# Shaping a nanobody to a Flavobacteriia protein

A tyrosine on a target strand, offering both an aromatic ring and a hydroxyl, marks this site. The target is the carboxypeptidase regulatory-like domain-containing protein of Flavobacteriia bacterium 40-80, possibly just one domain of it.

Target: MKSSNKYILFVLVFVVAFFTGCKPKKDTVAKIYVYNNTNKVIPECRVVLWGKASPDGKGQENVVIYETAYTNSAGEAVFYFSELYQKGMAGVAILNIEAKKGNYNGSGIIKVEEEITNEATVYIAP

Starting nanobody: QVQLQESGGGLVQAGGSLRLSCTTSGLTSDIPIVSWFRQAPGEEREFVGAIIWTVDLTDYADSVKGRFTISRDNAKNTFYLQMNSLKTEDTAVYYCAAGRSSGVRYPEKYDYWGQGTQVTVSS

The predicted pose of the binder on its target:
């Protein structure tokens, strides 16, 4: 047991070095789920994310966001932020959610963090 | 068809004020962004300010912040650029533009442009 610990430690060091490689950059995504008051998904609902994002507070200008998407058949509206990050959006943004279909509407907020899929749910009603 | 027409340009002394107008036709809520750009001779087109008129959110270039204000008059389908404390560096042709989505500071995000109005600020 004690003599094999030397080789286990040596192997562990190699394995740890193997796992310290760079991770690929991930997309920044927002998914908005839209339901009615009976928890049925709502397809073809117009969803708007809007607001100002202040990247890091390092004296950079606020980034203005206004993006529109429609929910798919699963009630999901998907927003891709990779281009906005290339143009100076960084860090965390808190955005307003507006959802509308016909006379039904709802609102909420979403916190958008880099390199993850951010999720929020909005309920719509008359 | 969306159309934009600027007016109100002219000659003004430094420290003075001027109001530009952008009269629109065919503008609907699926074109929520109206912006002002300017271009001096030999320079690239420079962002001045934008309004997202559907949610009444504004954005301004640092060089004009606190001096310029964008507003709108729904009854007249008109957007205004109020320019105060004018400097000789503000001399340019001013354009209004309309667009659909984020990246309000980038000219390539705008599908509709006016023809421009000259503003000249004398010392």
């Amino acid at each position: 047991m004690k003599s094999s610990n030397k080789y286990i430690l040596f192997v562990l060091v190699f394995v740890v070095a193997f796992f310290t490689g760079c991770k690929p950059k991930k997309d920044t995504v927002a998914k908005i789920y839209v339901y009615n008051n009976t928890n049925k998904v709502i397809p073809e609902c117009r969803v708007v994310l809007w607001g100002k994002a202040s990247p890091d507070g390092k004296g950079q200008e606020n980034v203005v966001i206004y993006e529109t998407a429609y929910t798919n058949s699963a009630g999901e509206a998907v927003f891709y932020f990779s281009e906005l990050y290339q143009k100076g959006m960084a860090g965390v943004a808190i955005l307003n959610i507006e959802a509308k279909k016909g006379n039904y509407n709802g609102s909420g907020i979403i916190k958008v963090e880099e390199e993850i899929t951010n999720e929020a749910t909005v309920y719509i009603a008359p | 068809q969306v159309q934009l027409q600027e007016s109100g340009g002219g000659l003004v002394q430094a420290g003075g004020s001027l109001r530009l107008s952008c009269t629109t036709s065919g503008l609907t809520s699926d074109i929520p962004i109206v912006s002002w750009f300017r271009q001096a001779p030999g320079e690239e087109r420079e962002f001045v300010g934008a309004i997202i008129w559907t949610v009444d959110l504004t954005d301004y270039a640092d060089s004009v912040k606190g001096r310029f204000t964008i507003s709108r008059d729904n009854a007249k389908n008109t957007f205004y650029l109020q320019m105060n404390s004018l400097k000789t560096e503000d001399t340019a042709v001013y354009y209004c533009a309309a667009g659909r989505s984020s990246g309000v500071r980038y000219p390539e995000k705008y599908d509709y442009w006016g023809q421009g109005t000259q503003v000249t600020v004398s010392s």

All structures, and all verdicts on binding, are computed rather than measured. Numbering is sequential along each chain. Mutations are always in the nanobody, and each candidate is compared with the parent sequence, the best design so far.

## Tyr66 and the helix

What does Ile52Val/Gly103Leu do?

Result: Predicted affinity increases, and this becomes the parent sequence. In CDR2, Val52 keeps isoleucine's contact with target Tyr66 but loses Val64. In CDR3, Gly103 only grazes the target, whereas leucine packs against its Glu83, Leu84 and Lys87. Covering this helical patch plausibly helps, though neither mutation is tested alone.

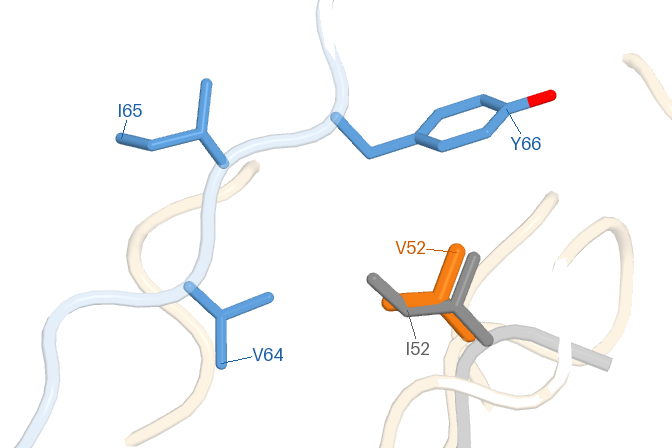
Ile52Val beside target Val64, Ile65 and Tyr66, with the old side chain gray, the new orange and target residues blue. Here and below, any dashes link polar atoms that lie close in one sampled model; some don't hold up in repeat predictions, and the text doesn't count them.

How does Thr54Ser/Tyr106Arg fare?

Result: It ranks lower. Ser54 in CDR2 preserves threonine's hydrogen bond to target Tyr66 but not its packing. In CDR3, a ring resting on target Lys87 gives way to a positive charge near that lysine. Lost packing and repulsion may both contribute.

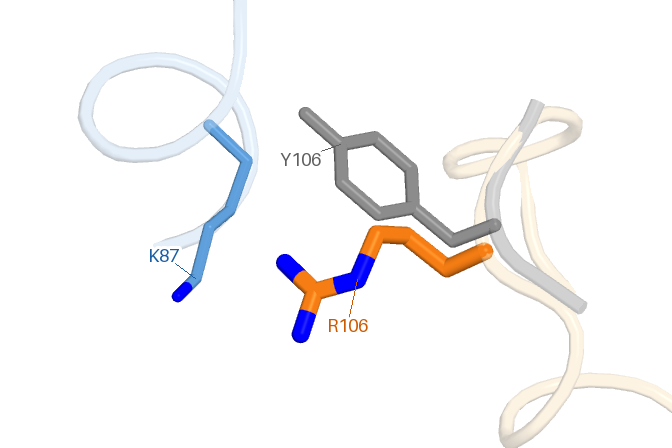
Tyr106Arg with target Lys87.

## Along the strands

What follows from Thr58Gln/Asp59Phe/Arg100Met?

Result: The calculation strongly disfavors it, finding no reliable binding mode. In the parent sequence, CDR2's Thr58 hydrogen-bonds through its backbone to target Lys52, Asp59 lies against Val64, and CDR3's Arg100 just brushes Tyr66. These contacts do not single out a cause.

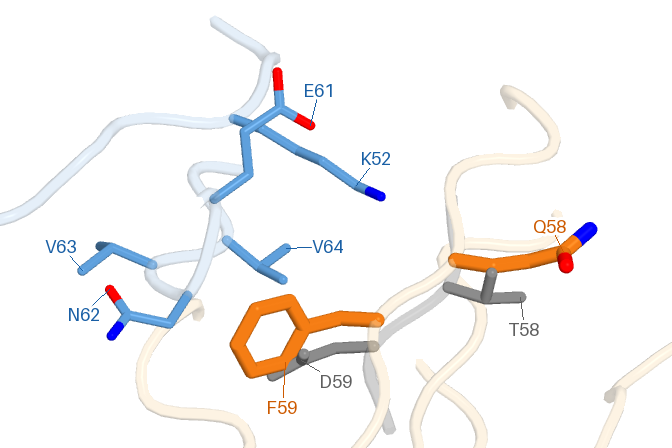
Asp59Phe and Thr58Gln near target Lys52, Asn62 and Val64.

What about Val52Phe/Arg105Tyr?

Result: Predicted binding is much weaker, and the nanobody's placement becomes uncertain. Aromatic rings replace a small side chain against target Tyr66 and a positive CDR3 side chain against Glu61. Phenylalanine may crowd the tyrosine, but its effect is not isolated.

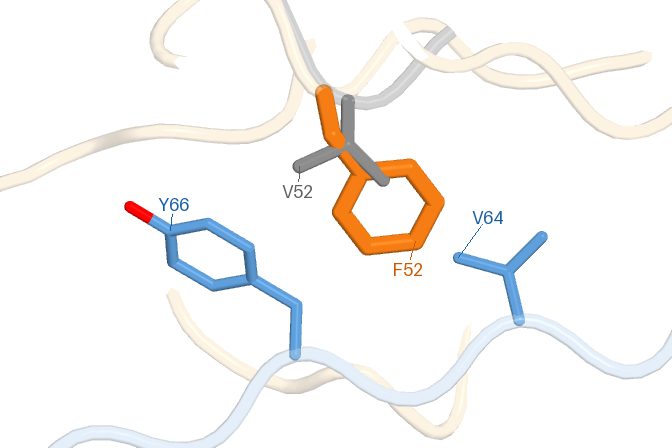
Val52Phe with target Val64 and Tyr66.

What does Arg105Asn do by itself?

Result: It is predicted to be roughly neutral and is not kept. Arginine packs on target Glu61, while the shorter asparagine only skims Gln60. Nanobody Lys65 now meets Glu61, and Asp59 touches Asn62 while nearing Glu61's like charge. These shifts may balance out.

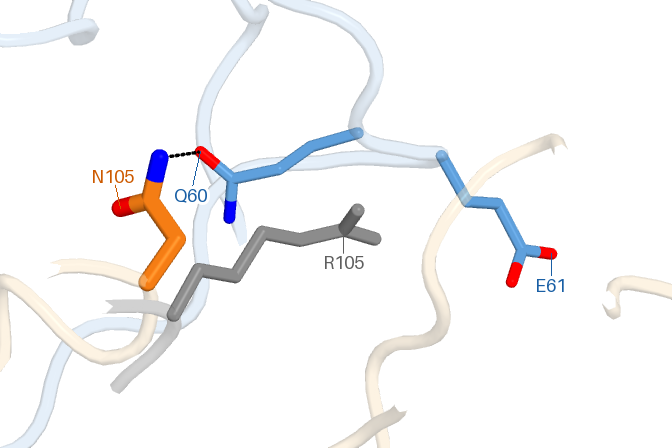
Arg105Asn with target Gln60 and Glu61.

How does Pro32Leu/Thr58Ala compare?

Result: It ranks far lower, with no dependable model of the complex. Pro32 in CDR1 normally rests on target Tyr66, and leucine may alter both that fit and the loop's shape. Alanine could in principle keep Thr58's backbone bond to target Lys52, although an indirect effect remains possible.

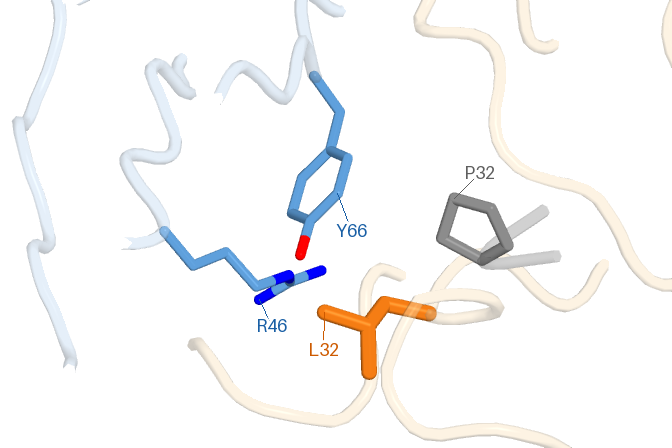
Pro32Leu with target Arg46 and Tyr66.

What happens with Thr58Phe/Ser102Gln/Val104Leu?

Result: Predicted affinity decreases sharply, and no convincing arrangement emerges. In the parent sequence, CDR3's Ser102 hydrogen-bonds to target Glu67 and the Tyr66 backbone, Val104 packs on Val64, and Thr58 bonds to Lys52. All three replacements are larger and may obstruct this close approach.

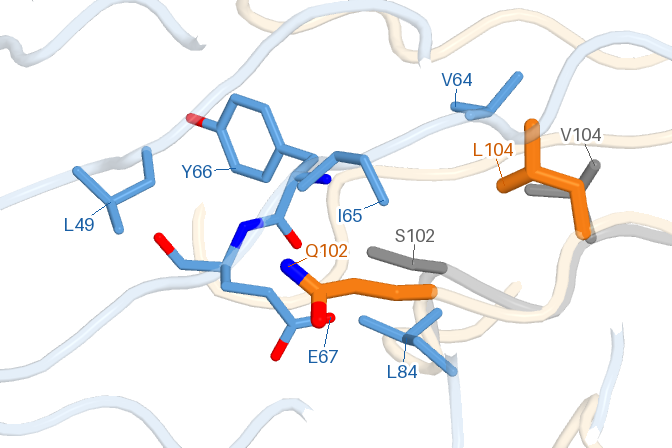
Ser102Gln and Val104Leu, laid onto the parent sequence's pose, near target Val64, Tyr66, Glu67 and Leu84.

What is the effect of Pro32Tyr/Ser102Arg?

Result: It is predicted to be highly deleterious, leaving the binding mode unresolved. Bulky residues replace the proline against target Tyr66 and the serine bonded to that strand. Arginine could complement target Glu67 but may lack room. Both positions seem to suit compact residues, though neither is varied alone.

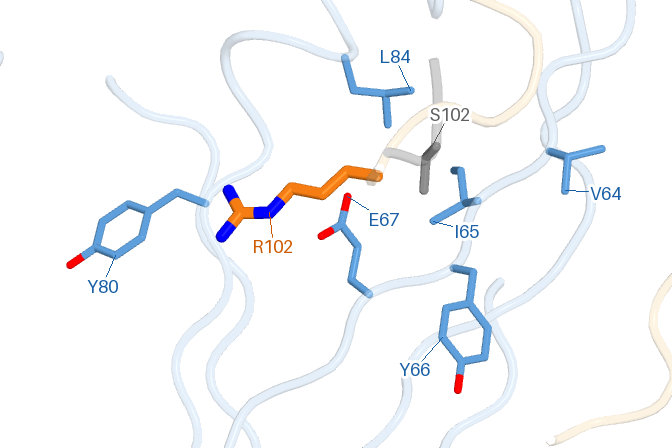
Ser102Arg near target Val64, Tyr66, Glu67 and Leu84.

## The CDR2 tip and the charged margins

What comes of Thr54Pro?

Result: The calculation favors it, and it joins the parent sequence. Proline gives up threonine's hydrogen bond to target Tyr66 but still packs there, while nanobody Ser29 gains a backbone bond to target Arg46. The lost bond appears dispensable, and proline may stiffen CDR2 in a useful shape.

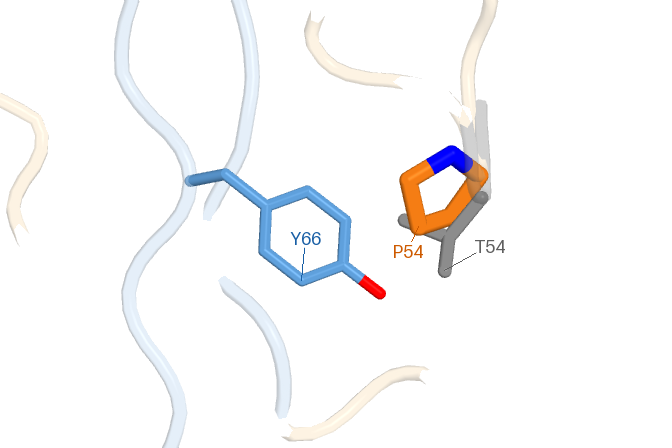
Thr54Pro with target Tyr66.

How does the charge reversal Lys109Glu fare?

Result: Predicted binding is weaker. This CDR3 lysine forms a salt bridge with target Glu83, despite lying near Lys87. Glutamate puts a like charge beside Glu83 instead, a likely penalty in this arrangement. Links from nanobody Ser29 and Asp30 to target Arg46 also disappear.

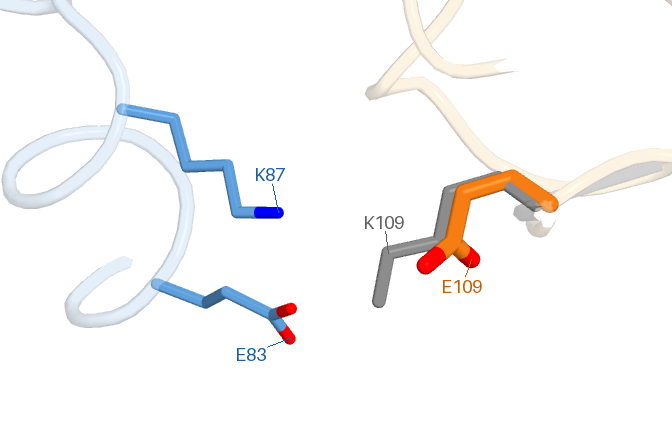
Lys109Glu with target Glu83 and Lys87.

What does Thr58Arg/Arg105Asn/Lys109Glu do?

Result: It ranks higher, and all three mutations are carried forward. Arg58 retains the backbone bond to target Lys52. Position 105, lacking a steady contact in the parent sequence, now packs on target Glu61 and Asn62 and hydrogen-bonds to the Gln60 and Asn62 backbone. Glu109 loses the Glu83 salt bridge and has no lasting partner. Framework Phe47 gains target Asn62, while the Arg46 links are lost.

On earlier parent sequences, Asn105 alone is predicted to be neutral and Glu109 alone deleterious. The combination may shift the nanobody toward the Gln60–Asn62 loop, but no single mutation can be credited.

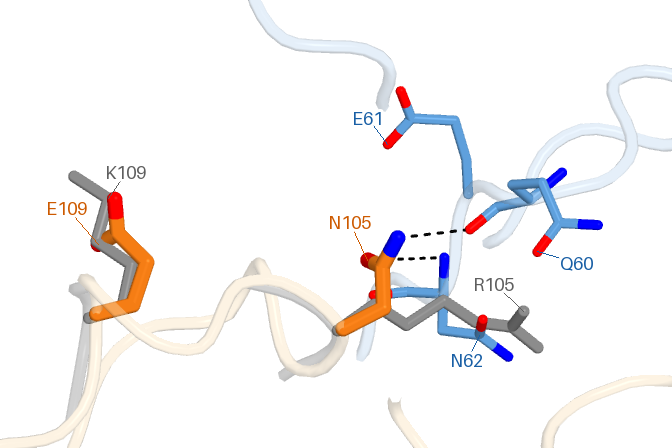
Arg105Asn and Lys109Glu, with the old binder laid onto the new pose, and target Gln60, Glu61 and Asn62.

## The Trp50 strand and the Asn62 loop

Where does Ser29Leu/Val52Ile/Tyr106Ala land?

Result: Predicted affinity falls steeply. Ile52 touches target Val64 and Tyr66, as valine now does, and CDR1 position 29 stays marginal. Ala106, however, loses tyrosine's packing and hydrogen bond with target Glu61, and framework Phe47 and Tyr60 release Asn62. Losing hold of this loop is the likeliest explanation.

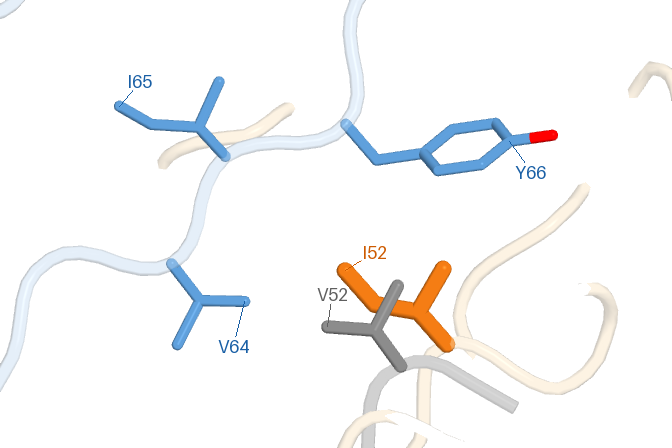
Val52Ile with target Val64, Ile65 and Tyr66.

What changes with Leu57Phe/Arg58Tyr/Val104Thr?

Result: It is strongly disfavored by the calculation. In CDR2, Phe57 keeps leucine's contacts with target Trp50, Gly51, Lys52 and Val64, but Tyr58 loses the Lys52 bond. Thr104 packs on Val64 in place of valine's packing and backbone pairing with Asn62. Side-chain changes may thus be displacing useful backbone bonds.

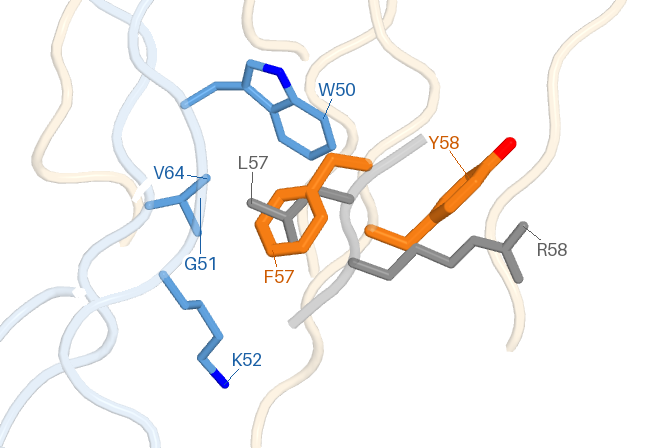
Leu57Phe and Arg58Tyr with target Trp50, Gly51, Lys52 and Val64.

How about Ser29Gly/Pro54Ile/Leu57Thr?

Result: It ranks far lower. Gly29 gives up only a faint touch on target Tyr66, and Ile54 still packs there, though without proline's rigidity. Thr57 keeps just Lys52 of leucine's partners, probably being too short and polar to cover the patch. CDR3 also loses its backbone pairing with target Asn62 and Val64.

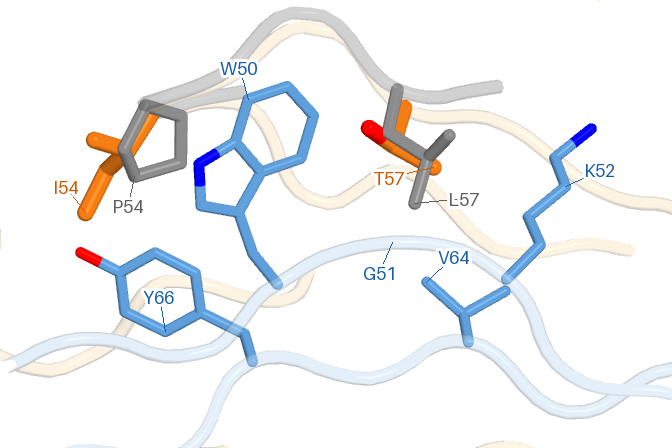
Leu57Thr and Pro54Ile with target Trp50, Gly51, Lys52, Val64 and Tyr66.

What is the outcome of Ser29Asp/Asn105Arg?

Result: Predicted affinity decreases. Asp29 hardly reaches target Arg46 or Tyr66. Arg105 merely packs on Gln60, forfeiting asparagine's hydrogen bonds to the loop backbone, and nanobody Asp59 loses its salt bridge with target Lys52. A short amide seems better suited to this arrangement, although Asp29 may contribute to the drop.

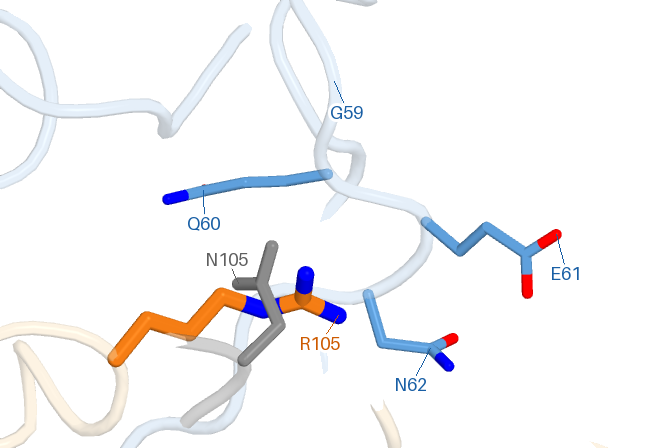
Asn105Arg with target Gly59, Gln60, Glu61 and Asn62.

## What this target wants

The best design carries Ile52Val/Thr54Pro/Thr58Arg/Gly103Leu/Arg105Asn/Lys109Glu. It ranks far above the start, with a confidently predicted interface.

Best design: QVQLQESGGGLVQAGGSLRLSCTTSGLTSDIPIVSWFRQAPGEEREFVGAIVWPVDLRDYADSVKGRFTISRDNAKNTFYLQMNSLKTEDTAVYYCAAGRSSLVNYPEEYDYWGQGTQVTVSS

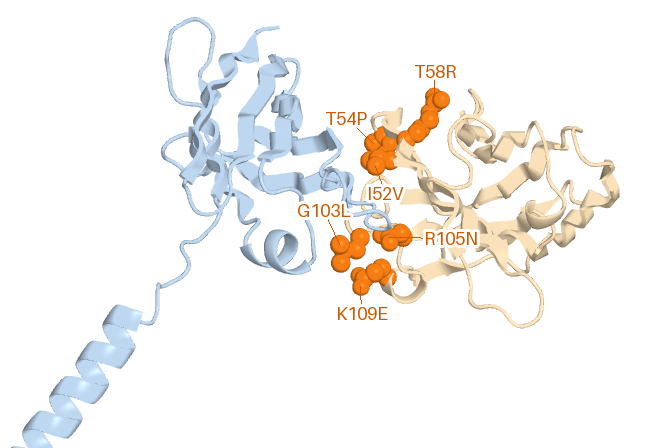
The final complex, with the target pale blue, the nanobody pale orange and side chains differing from the start as orange spheres.

The predictions favor compact nonpolar residues around target Tyr66: nanobody Pro32, Val52, Pro54 and Val55. They also favor leucines at 57, spanning target Trp50 and Val64, and at 103, against target Leu84 and Lys87.

Polar contacts complete the modelled interface. Nanobody Ser102 and Val104 pair with the backbone of target Val64 and Asn62. Asn105's amide and Tyr106's ring and hydroxyl hold the Gln60–Asn62 loop, while Arg58's backbone and Asp59's negative charge engage target Lys52.

The calculations argue against added bulk at nanobody positions 32, 52 and 102, aromatics at 58, trimming Leu57 or Tyr106, and like charges beside target Glu83 or Lys87. Most of these warnings come from combined mutations, and a residue disfavored alone can still belong to a favored combination.